The target is a DUF1249 domain-containing protein from a Gammaproteobacteria bacterium.

Target sequence: MLSDQLCATSWRARPRSFVSLMTLYESNYIRLGWVIPDLPHLPATAVAMVPGEPPLEASVRERSRYTTTLELSCLFLEAGGLARDPRLAIRVYHDARLVEACAAAGGDTGTQAGDSRWSSNMLLNKWLEYCADRGYRFALAPA

Starting minibinder sequence: SLSRAEVIRKVEEALRGEYESLEVFYLDEDRVLVKAVRGVDENGNPIYAYYIFEIDEDGNIRPIERSDDD

Folding the sequences together gives this model.
């Protein structure tokens, strides 16, 4: 019975209410700040290096008054060239202090089941924790 | 465009006083997130409701997302 209850209560992977999703976005904002403490001054393309770990790349796609959209990727050099895995598009809401992982490129935003939004943002949440724990940090040169 | 104070006032009207307090945050130029405290639970923790309102070109707001099963 315990294994069935654990499967049935796999709430971290199931659709969440809008309140729970907003709480996850709030956590993502805090965790992104661990990795990118000075997002307003991040160059359009930046790389964070940790010895023994893949490079972490941040690519700013758009900056607006309230929103920054960027792509966060781990880089691997393969025989066929540069590969990116994982690779997530994320949107930062500066006033609300929220960060969300965006739906896959070309997919419908906001029309997908809550599971896909929850799953993508849980992945981002855990990935940011991992990056911070490994010491990834996008520091800027002194002004 | 509407000031933050005008947007807050329109949100307050739309929610018809069904909150103890609220905060309004911009998501972008045309959307705001509203975090409302609806009351407290048995343990004294705030009960939150979240709304997303869209602001159209005429300055009207309409809800586009809200807490499920408030």
């Amino acid at each position: 019975m315990l294994s069935d209850q654990l499967c049935a209560t796999s709430w971290r992977a199931r659709p969440r209410s809008f309140v729970s999703l907003m709480t996850l976005y709030e956590s993502n904002y805090i965790r992104l700040g661990w990795v990118i403490p000075d997002l307003p001054h991040l160059p359009a393309t930046a790389v964070a290096m940790v010895p023994g770990e893949p490079p972490l790349e941040a690519s700013v796609r758009e900056r607006s008054r309230y929103t920054t959209t960027l792509e966060l990727s781990c880089l691997f050099l393969e025989a066929g060239g540069l590969a990116r895995d994982p690779r997530l598009a994320i949107r930062v809401y500066h006033d609300a202090r929220l960060v969300e992982a965006c739906a896959a490129a070309g997919g419908d935003t906001g029309t997908q089941a809550g599971d896909s939004r929850w799953s993508s943002n849980m992945l981002l949440n855990k990935w940011l924790e991992y990056c911070a724990d490994r010491g990834y940090r996008f520091a800027l040169a002194p002004a | 465009s509407l000031s933050r104070a005008e947007v807050i006032r329109k949100v307050e009207e739309a929610l018809r006083g069904e909150y103890e307090s609220l905060e309004v945050f911009y998501l972008d130029e045309d959307r705001v997130l509203v975090k409302a405290v609806r009351g407290v639970d048995e343990n004294g923790n705030p009960i939150y409701a979240y709304y997303i309102f869209e602001i159209d070109e005429d300055g009207n707001i309409r809800p586009i997302e809200r807490s499920d099963d408030d």

Every structure described here, and every gain, loss or lack of change in binding, is a computed estimate rather than a measurement.

Binding to the target under L33D is predicted to be severely impaired relative to the template, the best design so far and here the starting one. Binder Leu33, on the second strand, lies against target Met22, whereas the mutant cannot be placed reliably on the target. A charged carboxylate is probably a poor neighbor for the nonpolar methionine.

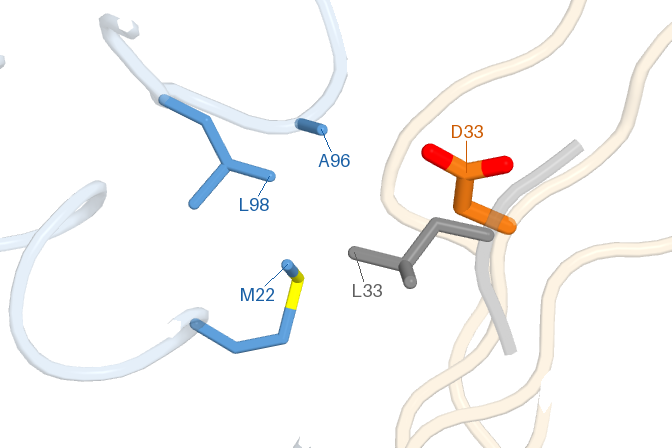
L33D laid onto the template's pose near target Met22, Ala96 and Leu98, with the old side chain gray, the new one orange and target residues blue. Each close-up shows one of several predicted models, with close polar atoms joined by dashes; a bond that most other predictions lack is treated as absent in the text.

The predicted effect of K35L on binding is strongly negative. Binder Lys35, also on the second strand, forms a salt bridge with target Glu26. Leucine cannot pair with that charge, which may be why the mutant has no trustworthy binding mode.

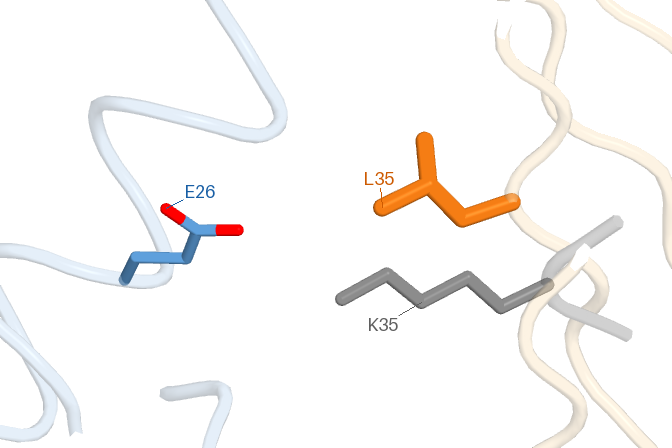
K35L beside target Glu26.

Mutant F25Y/E65D is expected to bind more loosely than the template. On the binder's first strand, Tyr25 rests against target Asp95 and Ala96 as phenylalanine did. On the fourth, the shorter Asp65 loses Glu65's contact with target Phe18 and its salt bridge to target Arg117, and the binder repositions. Lost reach is a plausible cause, but the swaps are not tested separately.

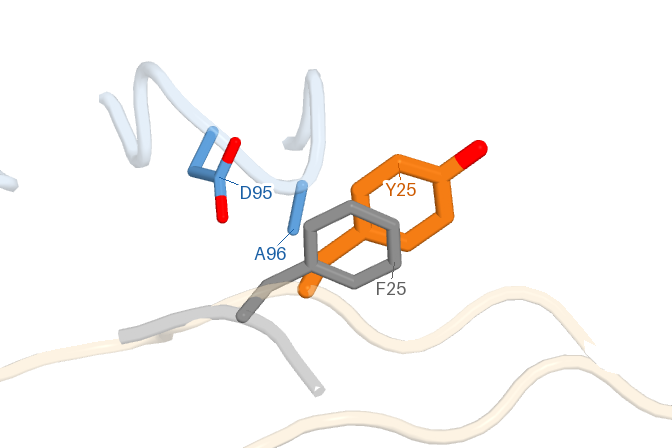
F25Y with target Asp95 and Ala96.

Under R4D/I52Y, predicted binding is greatly impaired. In the template, Arg4 on the binder's helix pairs with target Asp95, and Ile52 on its third strand meets target Phe18. The mutant yields no dependable complex. Aspartate could repel Asp95, tyrosine could crowd Phe18, or both.

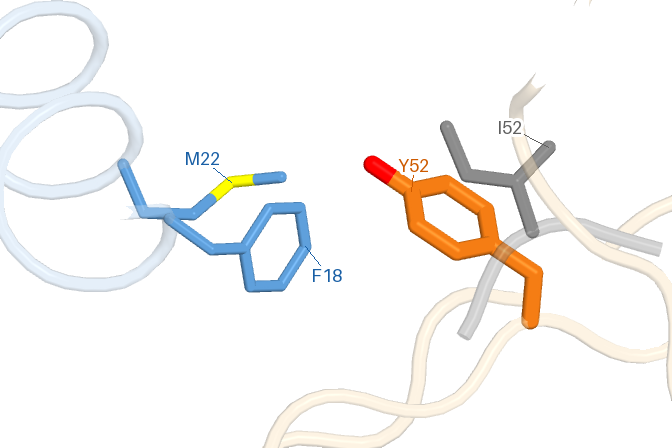
I52Y near target Phe18 and Met22.

The computed effect of S67M on binding is negative. Ser67, in the binder's tail, only grazes target Phe18 and Val19. Methionine makes fuller contact with Phe18, and binder Asp69 comes to lie against Val19. These added contacts do not explain the decline.

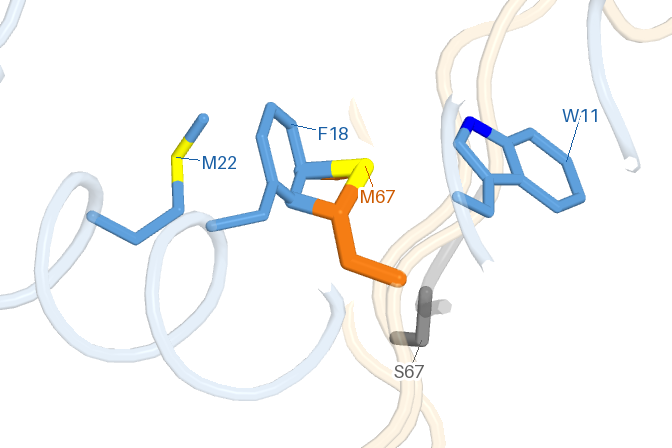
S67M near target Trp11, Phe18 and Met22, with the old binder laid onto the new pose.

E29S likely gives a looser binder than the template, according to the prediction. Glu29, in the loop after the binder's first strand, leans on target Tyr66. Serine hardly reaches the ring, and the binder moves on the target, suggesting that the longer side chain helps seat this loop.

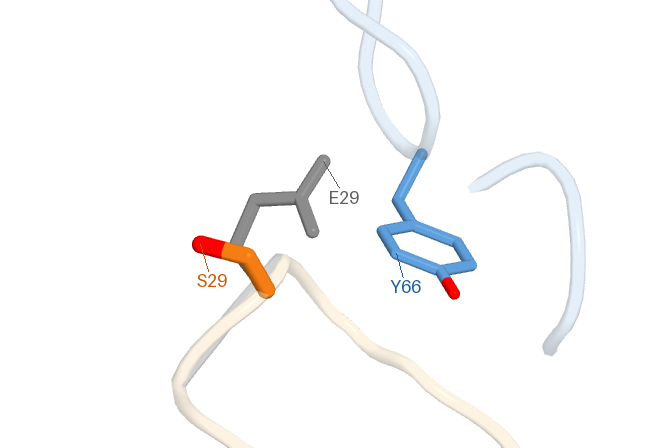
E29S beside target Tyr66, with the old binder laid onto the new pose.

Modelled binding under E29Q is impaired. Glutamine is about as long as glutamate, yet it too only brushes target Tyr66. Length alone therefore seems insufficient, and the negative charge, which both serine and glutamine lack, may help position the loop.

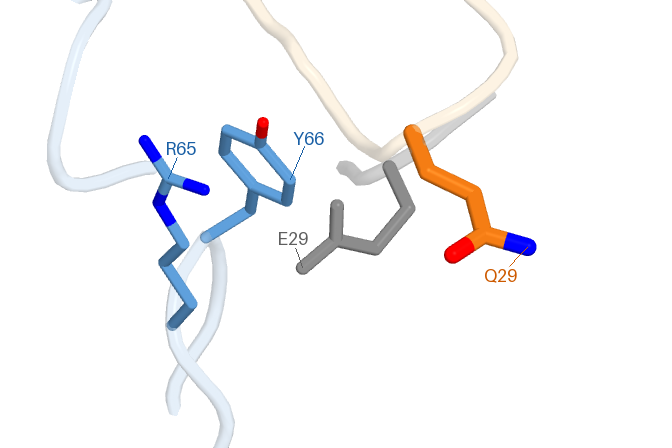
E29Q with target Arg65 and Tyr66.

The effect of R66I on binding is predicted to be negative. Binder Arg66, on the fourth strand, has only a glancing contact with target Phe18. Isoleucine keeps no lasting contact and the binder settles differently, so the more hydrophobic side chain finds nothing on the target to cover.

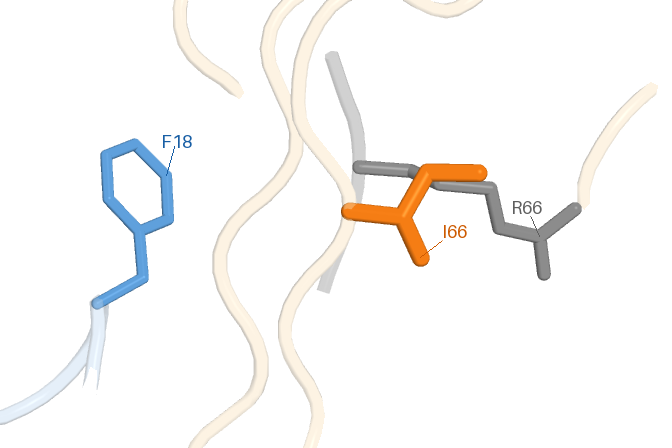
R66I near target Phe18.

Mutant R4Y is expected to bind about as well as the template, and is not carried forward. Binder Tyr4 gives up the salt bridge to target Asp95 without finding another steady partner, and the binder's placement changes. That bridge thus looks dispensable, although an acid at this position could still be harmful.

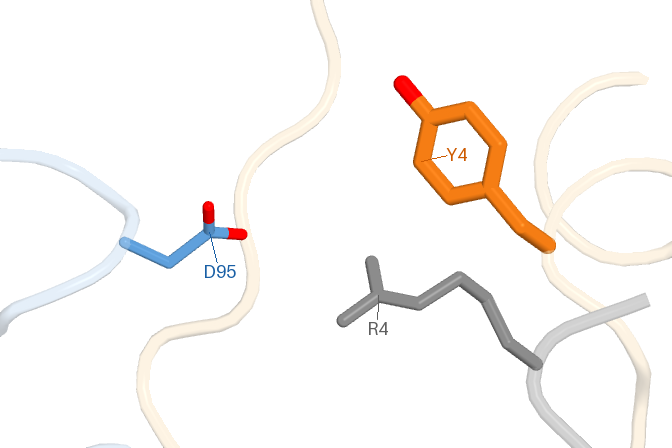
R4Y near target Asp95.

Binding under Y26W/D28Y is computed to be impaired. On the binder's first strand, Trp26 retains Tyr26's contact with target Tyr66 and its backbone hydrogen bond to target Asp95. Where binder Asp28 skimmed target Tyr66 and Thr67, Tyr28 presses against Thr67 and Tyr93 and hydrogen-bonds to the latter. However, the binder shifts and its Arg4 parts from Asp95. The extra bulk of either ring may disturb the strand's fit.

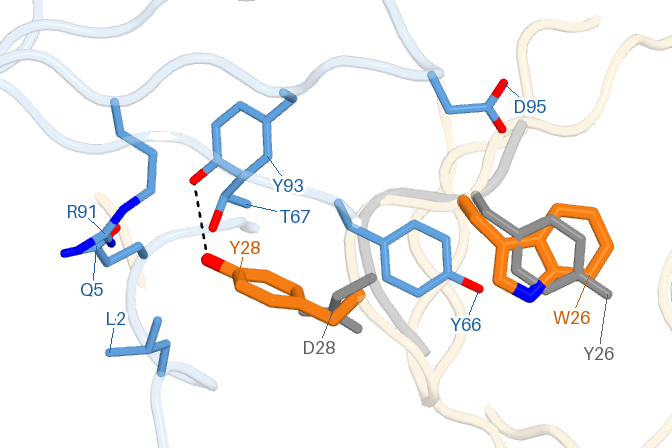
Y26W/D28Y among target residues including Tyr66, Thr67, Tyr93 and Asp95, with the old binder laid onto the new pose.

The modelled effect of F25W/E29P on binding is strongly negative. Binder Trp25 still covers target Asp95 and Ala96, and Pro29 still meets target Tyr66, but the binder sits differently. The contacts alone do not account for so large a drop. The bigger ring may be at fault, or proline's rigid backbone and lack of charge.

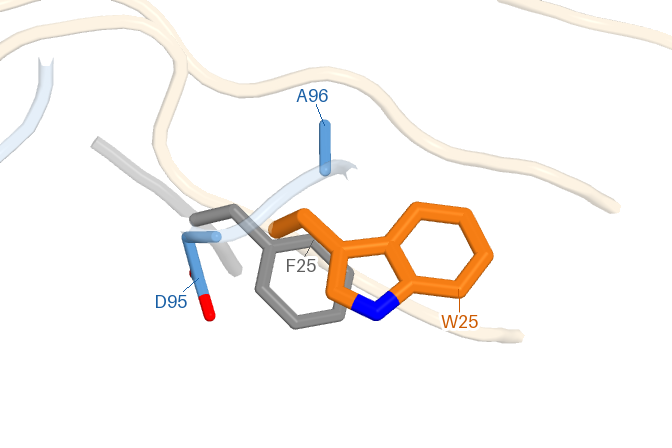
F25W with target Asp95 and Ala96.

E65R is predicted to make a tighter binder, and becomes the template. Binder Arg65 keeps glutamate's contact with target Phe18 but not its salt bridge to target Arg117, so that bridge is apparently unnecessary. No new contact explains the gain, though arginine's long chain and flat, positive tip may suit the aromatic ring better.

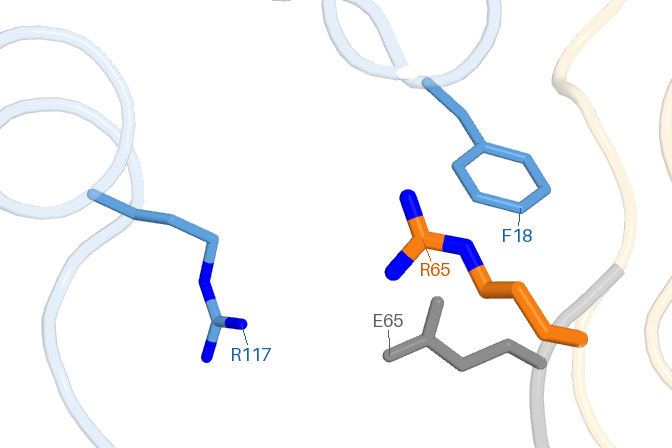
E65R with target Phe18 and Arg117.

Under L27Y/R31F, binding is expected to be badly impaired. Leu27, on the binder's first strand, sits against target Tyr93, which Arg31 on the second strand touches lightly. With aromatic rings at both positions, no credible bound arrangement emerges. There may be too little room around Tyr93, but neither swap can be singled out.

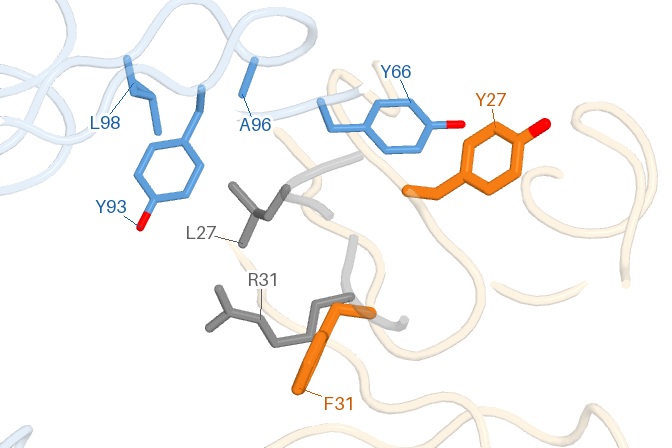
L27Y/R31F laid onto the template's pose near target Tyr66, Tyr93, Ala96 and Leu98.

The predicted effect of R66S on binding is positive, and this mutant becomes the template. Binder Ser66 grazes target Phe18 just as arginine did, so the contacts leave the gain unexplained. Given the earlier result with isoleucine, this peripheral position may prefer a small polar residue, perhaps especially now that its neighbor is an arginine.

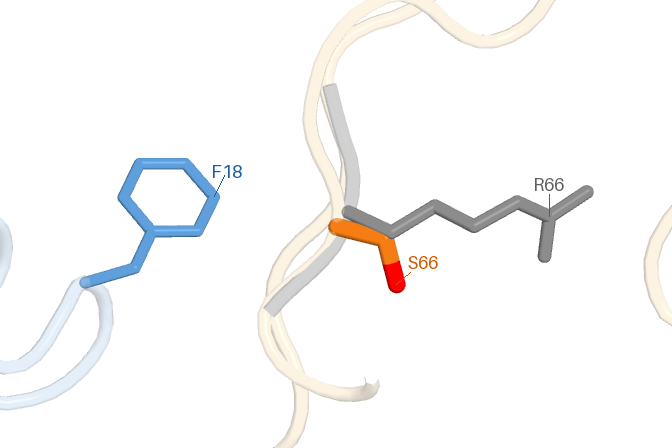
R66S near target Phe18.

Mutant G17N is likely on par with the template in predicted binding, and the swap is not kept. Neither glycine nor asparagine in this binder loop makes a lasting contact with the target, which fits the neutral result.

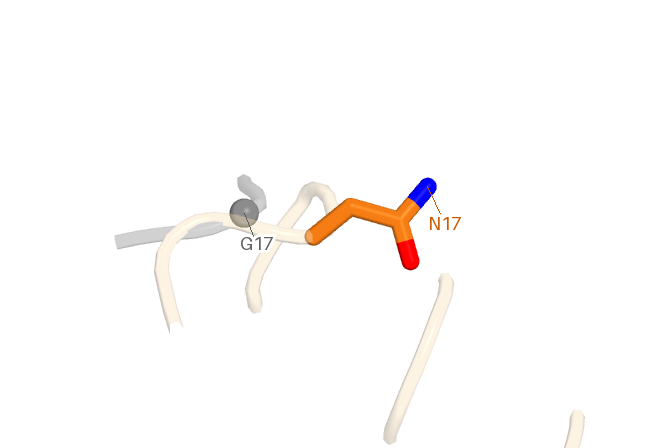
G17N, with no target residue close enough to be drawn.

Predicted binding under Y26R is impaired. Binder Arg26 still lies against target Tyr66 and preserves the backbone hydrogen bond to target Asp95. With the same partners in place, the difference may lie in fit: a flexible, charged chain may match Tyr66 less well than another tyrosine ring does.

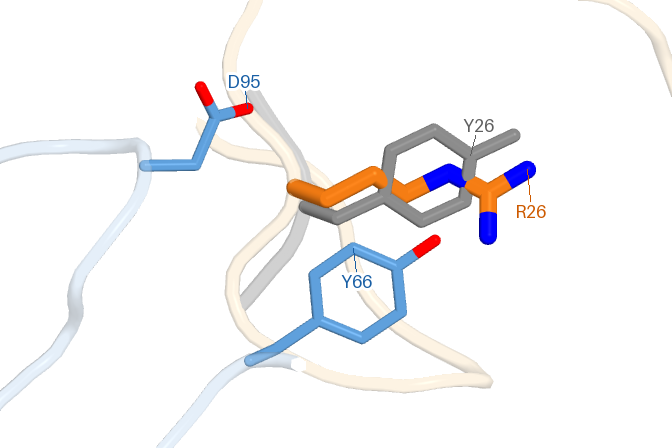
Y26R with target Tyr66 and Asp95.

The computed effect of S3T/V34A on binding is positive, and both swaps pass into the template. Neither position 3, near the binder's N-terminus, nor position 34, on its second strand, steadily touches the target before or after, and binder Leu33 even loses its contact with target Met22. Any benefit is presumably indirect, perhaps through the binder's own fold, and cannot be assigned to either swap.

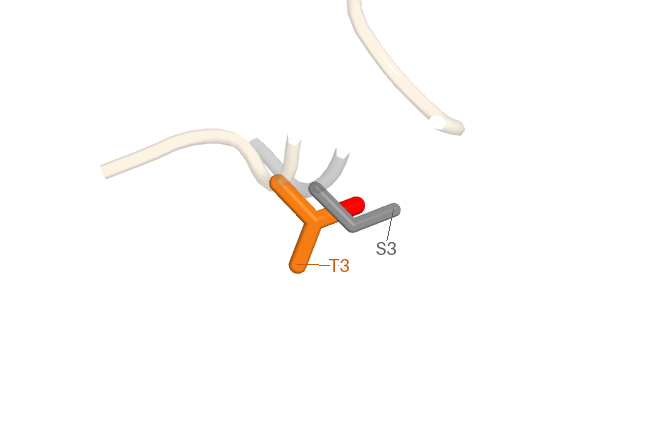
S3T, with no target residue close enough to be drawn.

R65D/S67V is expected to bind far more loosely than the template. There, binder Arg65 and Ser67 both rest against target Phe18. Asp65 scarcely reaches the ring, Val67 contacts target Met22 instead, and binder Asp70 loses its hydrogen bond to the Phe18 backbone. The pair appears to loosen the hold around Phe18, echoing the earlier mutant with aspartate at 65, although that swap is never tested alone.

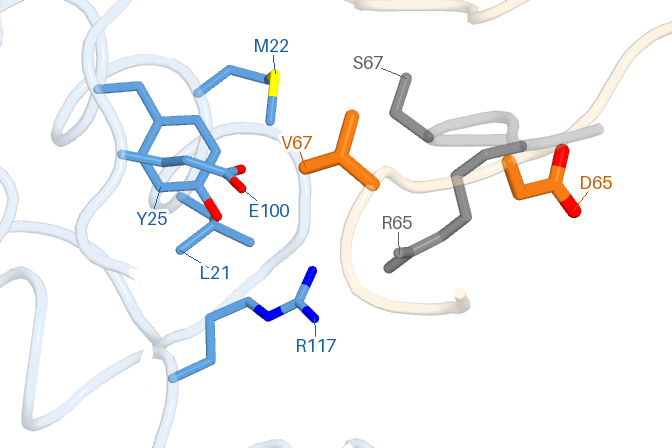
R65D/S67V among target residues including Leu21, Met22 and Arg117, with the old binder laid onto the new pose.

The best design overall carries S3T/V34A/E65R/R66S. It is predicted to bind far better than the starting design, with a confidently modelled interface.

Final sequence: SLTRAEVIRKVEEALRGEYESLEVFYLDEDRVLAKAVRGVDENGNPIYAYYIFEIDEDGNIRPIRSSDDD

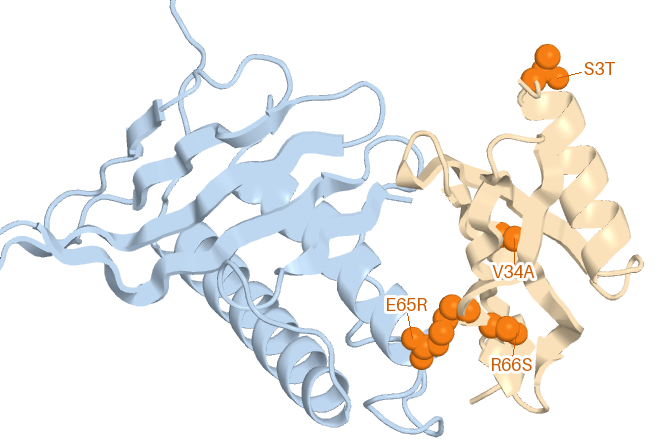
The whole final complex, with the target pale blue, the binder pale orange and the side chains that differ from the start as orange spheres.

Against this target, the predictions favor a binder that covers two patches. At the helical patch, target Phe18 is surrounded by binder Tyr50, Ile52, Arg65, Ser67 and Asp70, the last also hydrogen-bonding to its backbone. Tyr50 extends over target Val19 and Met22 and hydrogen-bonds to target Glu26, which also calls for a positive partner such as binder Lys35. On the binder, arginine is preferred at 65, serine at 66 and 67, and leucine over an acid at 33, even though that leucine's direct contact does not persist.

At the strand-and-loop patch, the favored binder residues are Phe25 against target Asp95 and Ala96, Leu27 against target Tyr93, and Tyr26 and Glu29 against target Tyr66, with the backbone of Tyr26 bonding to Asp95. The salt bridge from binder Arg4 remains but seems optional.

The predictions argue against an acid at binder position 33, leucine at 35, arginine at 26, replacing Glu29, and the hydrophobic residues tried at 66 and 67. Aspartate at 4 or 65 and new or larger rings at 25 to 28, 31 or 52 also fare poorly, though only as parts of paired swaps.